User: The target is a NUDIX hydrolase protein from unclassified Caudoviricetes.

Target sequence: MTKVAVAGVIVKDGRHVLLGKRIGGIIDGYYVLPGGKLEDEESLKECLIRETLEETHLELKNISTNIAYREPDIKGFRFLMIYFRADVVDADALVNSEPDKCEGWGWYDIHDLPSPCWDLDPIKQFYPSALIKKKAI

Starting antibody Fv, numbered sequentially along each chain: VH: QVQLVQSGAEVKKPGASVKVSCKAFGYSFTDAPIHWVRQAPGQGLEWVGWIFPKNGLTRYAQKFQGRVTMTRDTSISTAYMELSRLRSDDTAVYYCARFEVVGKEYRASWGQGTMVTVSS VL: DIQMTQSPSSVSASVGDRVTIACQASQYVDDDLNWYQQRPGKAPQLLIYKASSLKSGVPSRFSGSGSGTDFTLTINSLQPEDFATYYCQQNYDKKLTFGGGTKLEIK

Structure prediction before any mutation:
């Protein structure tokens, strides 16, 4: 059965995206967006808000109405990954709540993202190559 | 490094509430969640929930939603678990536990357990 | 919710034997799987984290393997101090879900 996960392209100052370097598992060492598995009886946006709060302590605003998605196959297990874009209410509230799974969260310039990045394609879908050009802060 | 010391055993009647405390000794009380796990006599381990002491954020197992409240007092490095409307099948040892990563090594610290007995 | 099925529920073995304990998750849990040892009257103690990483101070006769849904704890050359109850536990979804336990009895 395909499992649904939700993640957020969370941005501060219109320019920096929240990424964390994963510890362990198949994506060990990759930079990833915050997110997690959709649970029963919650909406996609509720899942994004809950997972972000649990992993980073951050509150979100301006959550997008459109989504990006991916359908990865991880060791024969199919996932539907759904991505929202959001702004952060207070970027300084950031905490790493899962130090056994993540080395730490950082704010990375959208035009200079760290490598390797698991979620690069959905980030580009919300912020295409036109964001590399001069952009108002 | 972290020691977790729990409050003493409790005997309660059905319908009552119990509040168990878990005092942490160490520098890192606010930096990671405190989990609560229970074990009925002769049974396995069952997760109750967690509280993150820095901001009080909680997550409860669905079985306990509506009957459990977890709180903390950061000034005395103490977490609390309160379970209400007690039933006889709530009889168990209640553990607090904390997990952290130090220099890429995973560490688990468990309290000594608090026996809660619910009987008529 | 994720269920953890542990087998066998009990096993009797002799000192020097090899014992294998299985744990199966009802859903994908990556390598977010820990193993604990619990002696009677004591809190659980961590043996293995992230499916296969041995906690510092745990004897090398303990090993873990697996990923995804199927996991194994192996004890090579069983010692008298190894009889206890063993639990697997996942935390992939930020909940701690434990297996039913395996009681290891020494003949």
């Amino acid at each position: 059965m395909t499992k649904v996960a939700v993640a957020g392209v969370i941005v501060k100052d219109g320019r920096h995206v929240l990424l964390g370097k994963r510890i362990g598992g198949i994506i060990d060492g990759y930079y990833v967006l915050p997110g997690g598995k959709l649970e029963d009886e919650e909406s996609l946006k509720e899942c994004l808000i809950r997972e972000t709060l649990e992993e980073t302590h951050l509150e979100l605003k301006n959550i997008s109405t459109n989504i990006a998605y991916r359908e990865p196959d991880i060791k024969g297990f199919r996932f539907l990954m759904i991505y929202f874009r959001a702004d952060v209410v207070d970027a300084d509230a950031l905490v790493n709540s899962e130090p056994d799974k993540c080395e730490g969260w950082g704010w990375y310039d959208i035009h200079d993202l760290p490598s390797p990045c698991w979620d690069l394609d959905p980030i580009k879908q919300f912020y295409p190559s036109a964001l590399i050009k001069k952009k108002a802060i | 490094q972290v020691q977790l010391v729990q409050s003493g055993a409790e005997v309660k009647k059905p319908g009552a509430s119990v509040k168990v405390s878990c005092k942490a000794f160490g520098y890192s009380f606010t930096d990671a969640p405190i989990h609560w796990v229970r074990q009925a006599p002769g049974q396995g381990l069952e997760w109750v929930g967690w509280i993150f002491p820095k901001n009080g954020l909680t997550r409860y197992a669905q079985k306990f939603q509506g009957r459990v409240t977890m709180t903390r007092d950061t000034s005395i490095s103490t977490a609390y678990m309160e379970l209400s409307r007690l039933r006889s099948d709530d009889t168990a040892v209640y553990y607090c536990a904390r997990f952290e990563v130090v220099g890429k090594e995973y560490r688990a610290s468990w309290g000594q357990g608090t026996m809660v007995t619910v009987s008529s | 919710d994720i269920q953890m099925t542990q087998s066998p529920s009990s096993v009797s073995a002799s000192v020097g034997d090899r014992v294998t304990i299985a744990c199966q998750a009802s859903q994908y849990v990556d390598d977010d799987l820990n193993w604990y040892q619990q002696r009677p009257g004591k809190a659980p103690q961590l043996l293995i984290y992230k499916a296969s990483s041995l906690k510092s101070g745990v004897p090398s006769r303990f090993s873990g393997s697996g990923s995804g849904t199927d996991f194994t704890l192996t004890i090579n050359s069983l010692q008298p101090e190894d009889f206890a109850t063993y639990y697997c536990q996942q935390n992939y979804d930020k909940k701690l879900t434990f297996g039913g336990g395996t009681k290891l009895e020494i003949k």

Advisor: All structures and binding effects here come from computed predictions, not laboratory measurements.

User: What happens to affinity when heavy-chain Lys54 to Arg and Leu57 to Asp are introduced?

Advisor: Predicted affinity falls sharply, so the starting design remains the reference, the best so far. There, heavy-chain Lys54 rests against target Val95, and heavy-chain Leu57 against target Leu53 and Glu54. The variant has no reliable placement. Putting an acid beside target Glu54 may cause repulsion, but neither substitution is tested alone.

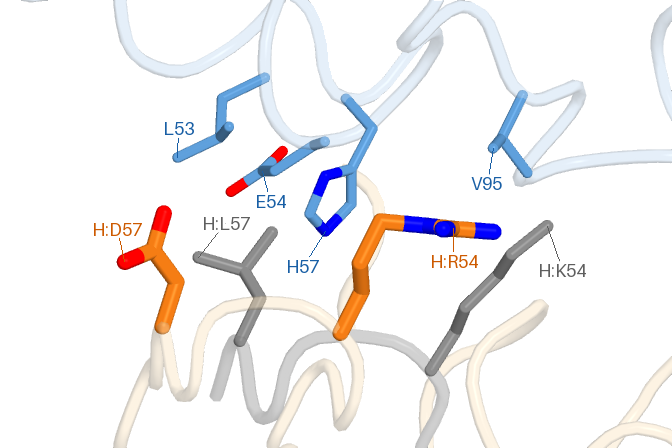
Heavy-chain Lys54 to Arg and Leu57 to Asp, with old side chains gray, new ones orange, and target Leu53, Glu54, His57 and Val95 blue. Throughout, dashed lines are the polar contacts of just the one model drawn; the discussion ignores those that don't recur across predictions.

User: Is heavy-chain Phe52 to Leu with light-chain Asn91 to Lys an improvement or a regression?

Advisor: A predicted improvement, and this variant becomes the reference. Heavy-chain Phe52 lies against target His57 and Val95, whereas leucine meets target Glu54. Light-chain Lys91 turns a hydrogen bond with target Asp100 into a salt bridge and keeps its backbone bond to target Lys101, despite their like charges. Heavy-chain Asp31 and Ala32 also gain contact with target Val95 and Pro99, respectively. Charge pairing and repacking could both contribute.

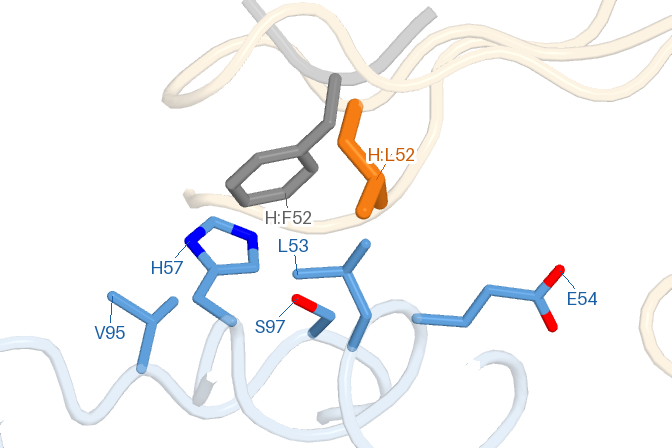
Heavy-chain Phe52 to Leu, with target Glu54, His57 and Val95.

User: With heavy-chain Asp31 to Asn and Pro33 to Ala, plus light-chain Asp31 to Gln, does the antibody bind less or more avidly?

Advisor: More avidly in the prediction, so all three join the reference. Heavy-chain position 31 stays against target Val95, and 33 still only grazes target Ser97. Light-chain Gln31 touches target Gly25 without aspartate's hydrogen bond. Heavy-chain Leu52, Phe99 and Val101 gain contacts with target Ser97, Asp100 and Ile23, respectively. Shedding two negative charges may suit this largely acidic site, though no substitution can be credited individually.

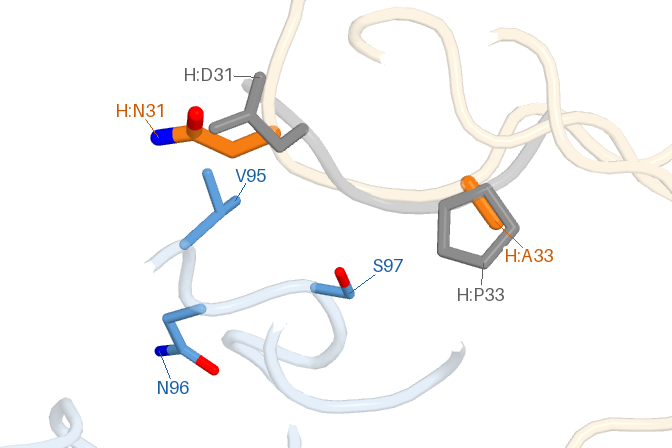
Heavy-chain Asp31 to Asn and Pro33 to Ala, with target Val95, Asn96 and Ser97.

User: Evaluate the effect of heavy-chain Asn31 to Asp and Leu57 to Asp.

Advisor: Computed affinity decreases greatly, and the reference stands. Heavy-chain position 31 loosens its contact with target Val95, while position 57 goes from lying against target Leu53 and Glu54 to merely brushing the leucine. Aspartate is short and charged, so it probably makes a poor partner for these nonpolar and acidic neighbors.

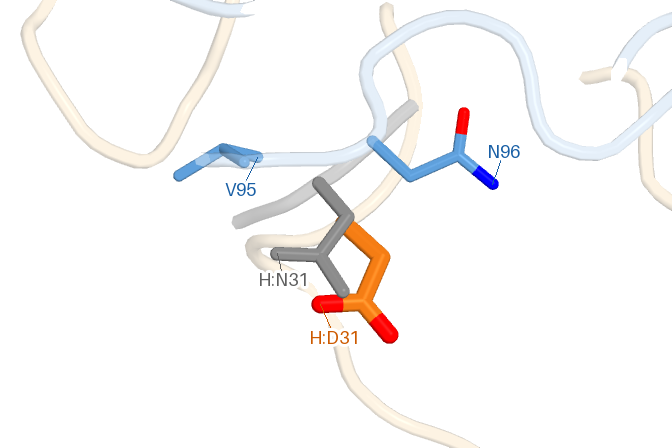
Heavy-chain Asn31 to Asp, with target Val95 and Asn96.

User: Do heavy-chain Trp50 to His and Arg59 to Tyr strengthen or weaken the complex?

Advisor: They are predicted to weaken it severely and are dropped. In the reference, heavy-chain Trp50 presses against target Glu54, while heavy-chain Arg59 forms salt bridges with target Glu39 and Glu54. The variant's position on the target is uncertain, but a smaller ring and a lost positive charge plausibly undermine this hold on the helix.

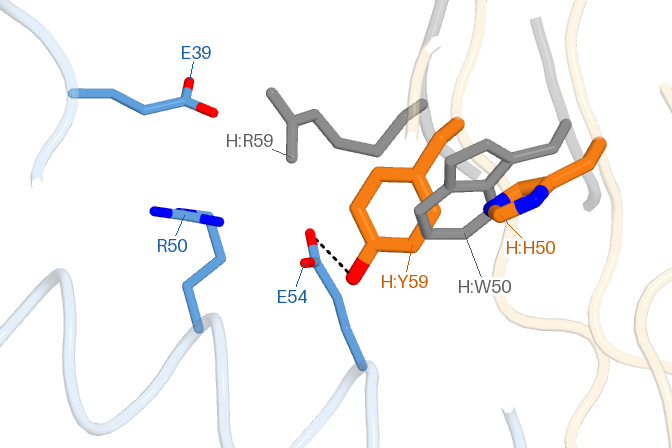
Heavy-chain Trp50 to His and Arg59 to Tyr, with target Glu39, Arg50 and Glu54.

User: What happens to affinity with light-chain Tyr28 to Met and Asp32 to Glu?

Advisor: Modelled affinity falls steeply, and neither is kept. Light-chain Tyr28 covers a hydrophobic patch of target Ile74, Phe77 and Phe79, and light-chain Asp32 pairs with target Lys101. No dependable complex emerges for the variant. Methionine may cover the patch less well than a ring, or glutamate's extra length may misplace the charge.

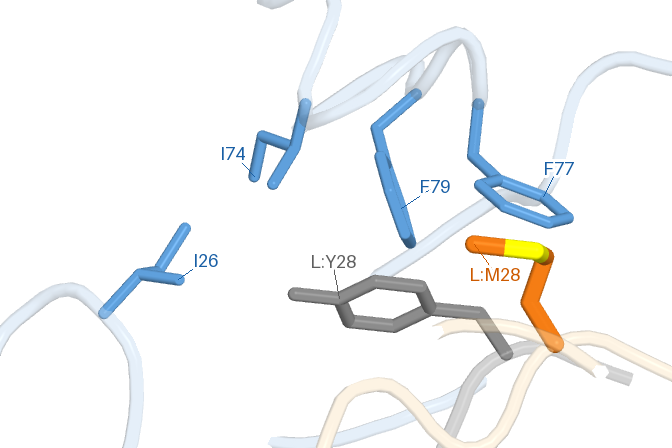
Light-chain Tyr28 to Met, overlaid on the reference pose, with target Ile74, Phe77 and Phe79.

User: Is heavy-chain Asn31 to Asp with Leu52 to Phe an improvement or a regression?

Advisor: A predicted regression, so the reference holds. Both restore starting residues. Heavy-chain Asp31 loses steady contact with target Val95, and heavy-chain Phe52 trades target Glu54 for His57 while keeping Ser97. Heavy-chain Ala32 and Phe99 also lose their contacts with target Pro99 and Asp100, suggesting a poorer fit along that loop.

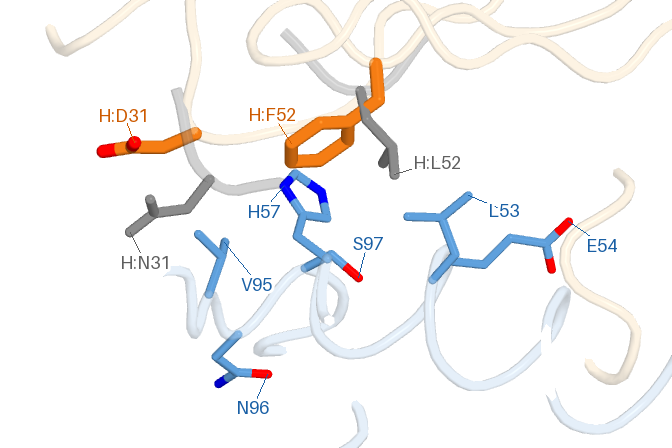
Heavy-chain Asn31 to Asp and Leu52 to Phe, with target Glu54, His57, Val95 and Ser97.

User: Does the variant with heavy-chain Ala32 to Tyr, Trp50 to Lys and Val101 to Glu bind less or more avidly?

Advisor: Far less avidly, by prediction, and it is set aside. In the reference, heavy-chain Ala32 touches target Pro99, and heavy-chain Trp50 touches target Glu54. Heavy-chain Val101 sits against target Ile23 and Asp100, bonding backbone to backbone with target Pro99. The new contacts cannot be established. Glutamate beside target Asp100 could be repelled, though crowding by tyrosine or losing tryptophan could matter as much.

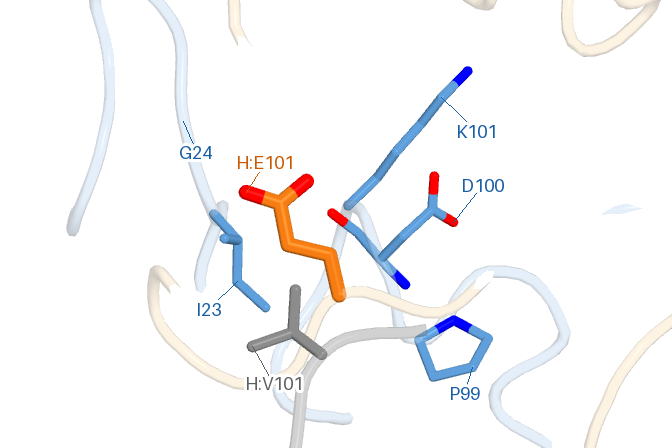
Heavy-chain Val101 to Glu, overlaid on the reference pose, with target Ile23, Pro99 and Asp100.

User: Evaluate heavy-chain Lys54 to Tyr with light-chain Lys94 to Val.

Advisor: Expected affinity decreases sharply, leaving the reference unchanged. Heavy-chain Lys54 lies along target His57 and Val95, and light-chain Lys94 forms salt bridges with target Glu51, Glu54 and Glu55. The variant cannot be placed with confidence. Valine cannot pair with that acidic cluster, a likely cost, although the tyrosine's share is unknown.

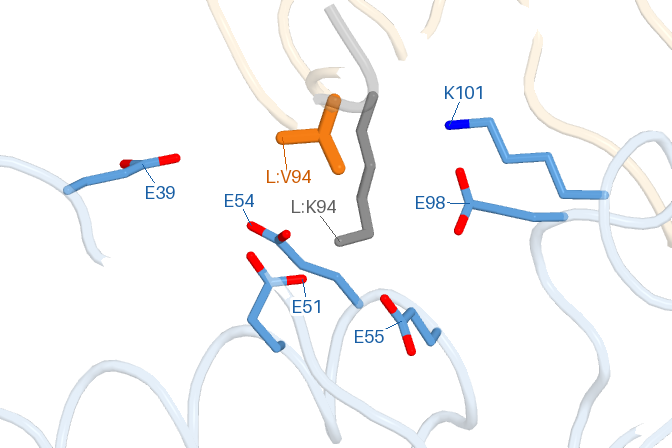
Light-chain Lys94 to Val, overlaid on the reference pose, with target Glu51, Glu54 and Glu55.

User: Do heavy-chain Ala33 to Leu and Leu52 to Ser, plus light-chain Asp30 to Ser, strengthen or weaken the complex?

Advisor: They greatly weaken the modelled complex and are discarded. Heavy-chain Ala33 skims target Ser97, and heavy-chain Leu52 contacts target Glu54 and Ser97. Light-chain Asp30 pairs with target Arg22 and hydrogen-bonds to the backbone of target Ile26. The variant yields no trustworthy arrangement, so lost packing, lost charge and crowding all remain possible causes.

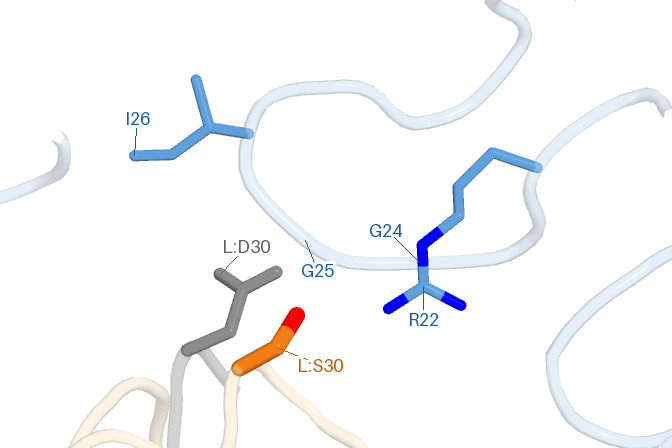
Light-chain Asp30 to Ser, with target Arg22, Gly25 and Ile26.

User: What happens to affinity with heavy-chain Lys54 to Arg and Glu100 to Pro, plus light-chain Lys94 to Ala?

Advisor: Predicted affinity falls far below that of the reference, which stays. Heavy-chain Lys54 normally meets target His57 and Val95, and heavy-chain Glu100 meets target Pro99. The variant's binding geometry is unresolved. Alanine removes the charge facing the target's helical glutamates, and proline might also distort the third heavy-chain binding loop.

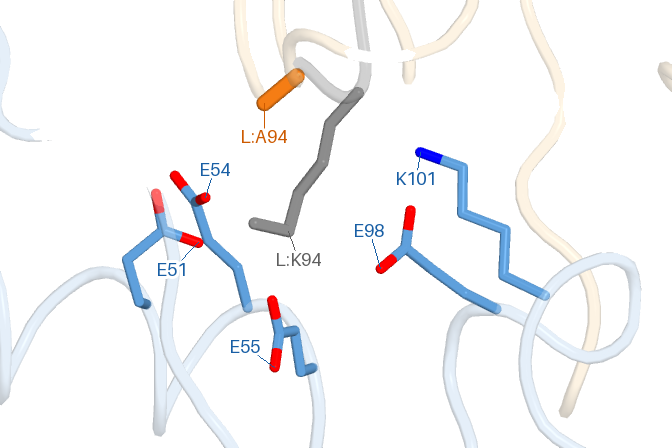
Light-chain Lys94 to Ala, overlaid on the reference pose, with target Glu51, Glu54 and Glu55.

User: Is heavy-chain Trp50 to Asn with Leu57 to Val an improvement or a regression?

Advisor: A large computed regression, so neither carries forward. Heavy-chain Asn50 cannot maintain tryptophan's contact with target Glu54, and heavy-chain Val57 keeps target Leu53 but also loses Glu54. Both replacements are smaller, which suggests that reaching this helix takes some bulk.

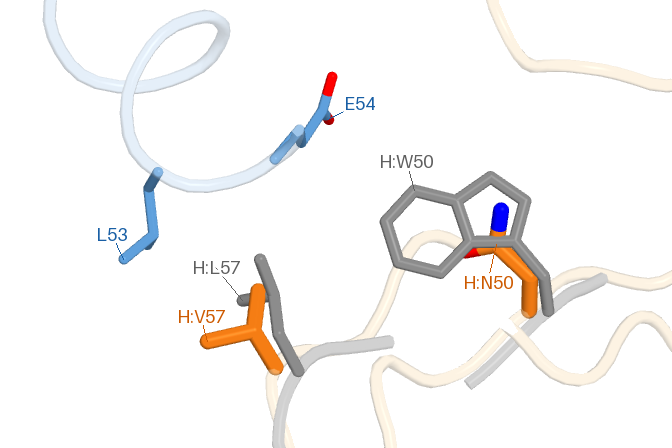
Heavy-chain Trp50 to Asn and Leu57 to Val, with target Leu53 and Glu54.

User: With heavy-chain Arg59 to Glu, plus light-chain Gln31 to His and Lys94 to Arg, is binding less or more avid?

Advisor: It is predicted to be much less avid, and the reference is retained. There, light-chain Gln31 touches target Gly25, while heavy-chain Arg59 and light-chain Lys94 pair with target glutamates. No credible placement is found for the variant. Reversing the charge facing target Glu39 and Glu54 is the likeliest problem, so whether light-chain position 94 tolerates arginine remains open.

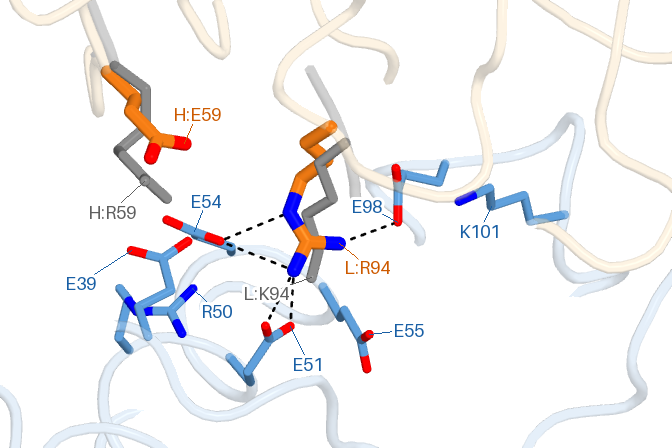
Heavy-chain Arg59 to Glu and light-chain Lys94 to Arg, with target Glu39, Glu51, Glu54 and Glu55.

User: Evaluate light-chain Gln31 to Asp and Lys91 to Asn.

Advisor: Modelled affinity decreases greatly, and both reversions are rejected. Light-chain Asp31 regains its hydrogen bond to the backbone of target Gly25. Light-chain position 91 exchanges salt bridges with target Glu98 and Asp100 for a hydrogen bond to the latter, and light-chain Asp32 switches from target Lys101 to Arg22. Poorer charge pairing with the acidic loop may outweigh the gains.

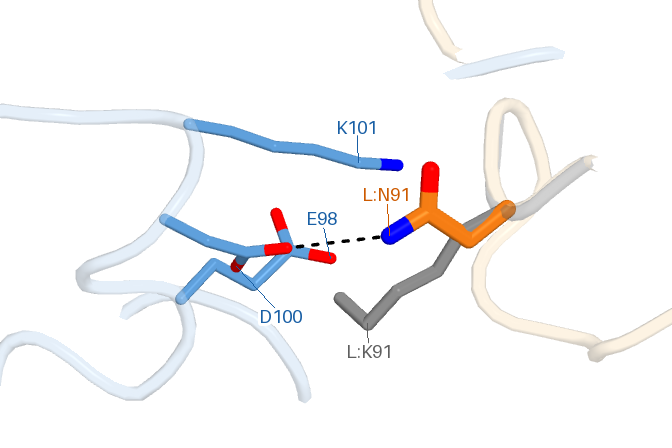
Light-chain Lys91 to Asn, with target Glu98, Asp100 and Lys101.

User: Do heavy-chain Leu57 to Ser and Arg59 to Thr strengthen or weaken the complex?

Advisor: They weaken it severely in the prediction and are not adopted. Heavy-chain Ser57 loses leucine's hold on target Leu53 and Glu54. Heavy-chain Thr59 gives up the salt bridges to target Glu39 and Glu54, scarcely reaching the latter. These short, neutral side chains seem to offer too little surface or charge.

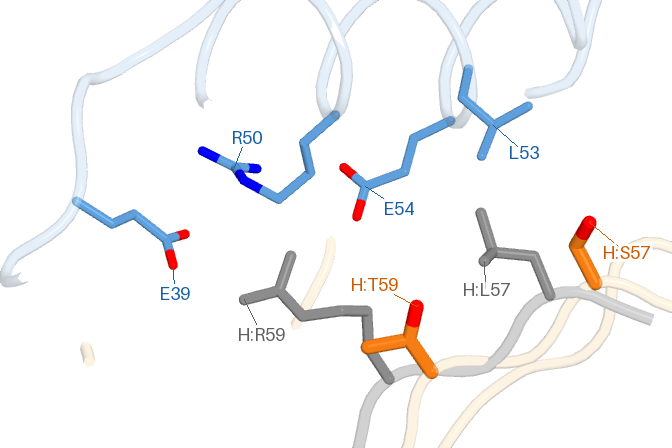
Heavy-chain Leu57 to Ser and Arg59 to Thr, with target Glu39, Leu53 and Glu54.

User: What happens to affinity with heavy-chain Asn31 to Tyr and light-chain Lys50 to Asn?

Advisor: Computed affinity falls steeply, so the reference stays. Heavy-chain Tyr31 keeps the contact with target Val95. Light-chain Asn50 loses lysine's hydrogen bond to the backbone of target Asp100 and only brushes target Ile23 and Gly24. Light-chain Lys91 also loses its salt bridge to target Glu98. A looser grip on the acidic loop is plausible, though tyrosine may contribute.

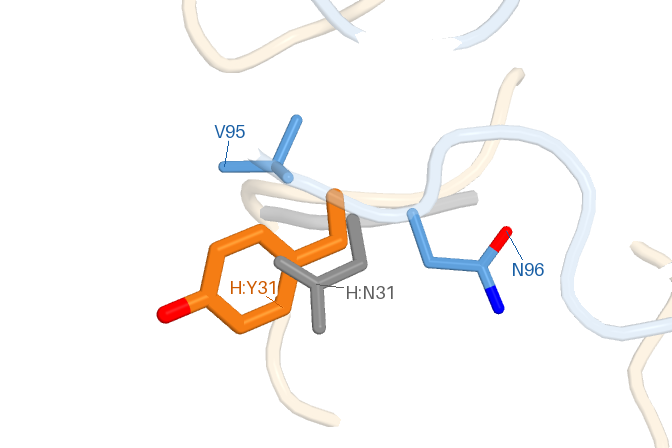
Heavy-chain Asn31 to Tyr, with target Val95 and Asn96.

User: Which design is best overall?

Advisor: The third variant, which has a confidently modelled interface and is predicted to bind far better than the start. It carries heavy-chain Asp31 to Asn, Pro33 to Ala and Phe52 to Leu, with light-chain Asp31 to Gln and Asn91 to Lys.

Its sequence: VH: QVQLVQSGAEVKKPGASVKVSCKAFGYSFTNAAIHWVRQAPGQGLEWVGWILPKNGLTRYAQKFQGRVTMTRDTSISTAYMELSRLRSDDTAVYYCARFEVVGKEYRASWGQGTMVTVSS VL: DIQMTQSPSSVSASVGDRVTIACQASQYVDQDLNWYQQRPGKAPQLLIYKASSLKSGVPSRFSGSGSGTDFTLTINSLQPEDFATYYCQQKYDKKLTFGGGTKLEIK

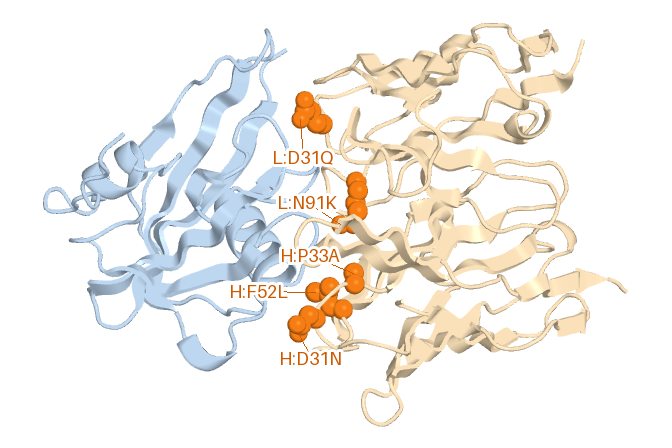
The whole final complex, with the target pale blue, the binder pale orange and side chains that differ from the start as orange spheres.

User: What does this target want from a binder?

Advisor: The predictions favor positive charge facing two acidic regions. Light-chain Lys94 and heavy-chain Arg59 together engage target Glu39, Glu51, Glu54 and Glu55, while light-chain Lys91 and Lys50 hold the loop bearing target Glu98 and Asp100. Acids appear useful where they have basic partners: light-chain Asp30 with target Arg22, and light-chain Asp32 with target Lys101.

They also favor nonpolar packing: heavy-chain Trp50, Leu52 and Leu57 around target Glu54, heavy-chain Val101 against target Ile23, and the ring of light-chain Tyr28 on target Ile74, Phe77 and Phe79. Neutral amides are preferred at position 31 of both chains.

Because substitutions always come in groups, each individual preference is an inference. Together, the predictions argue against adding acids at heavy-chain 57, 59 or 101, shrinking the side chains that cover the helix, and removing the lysines that face the acidic regions.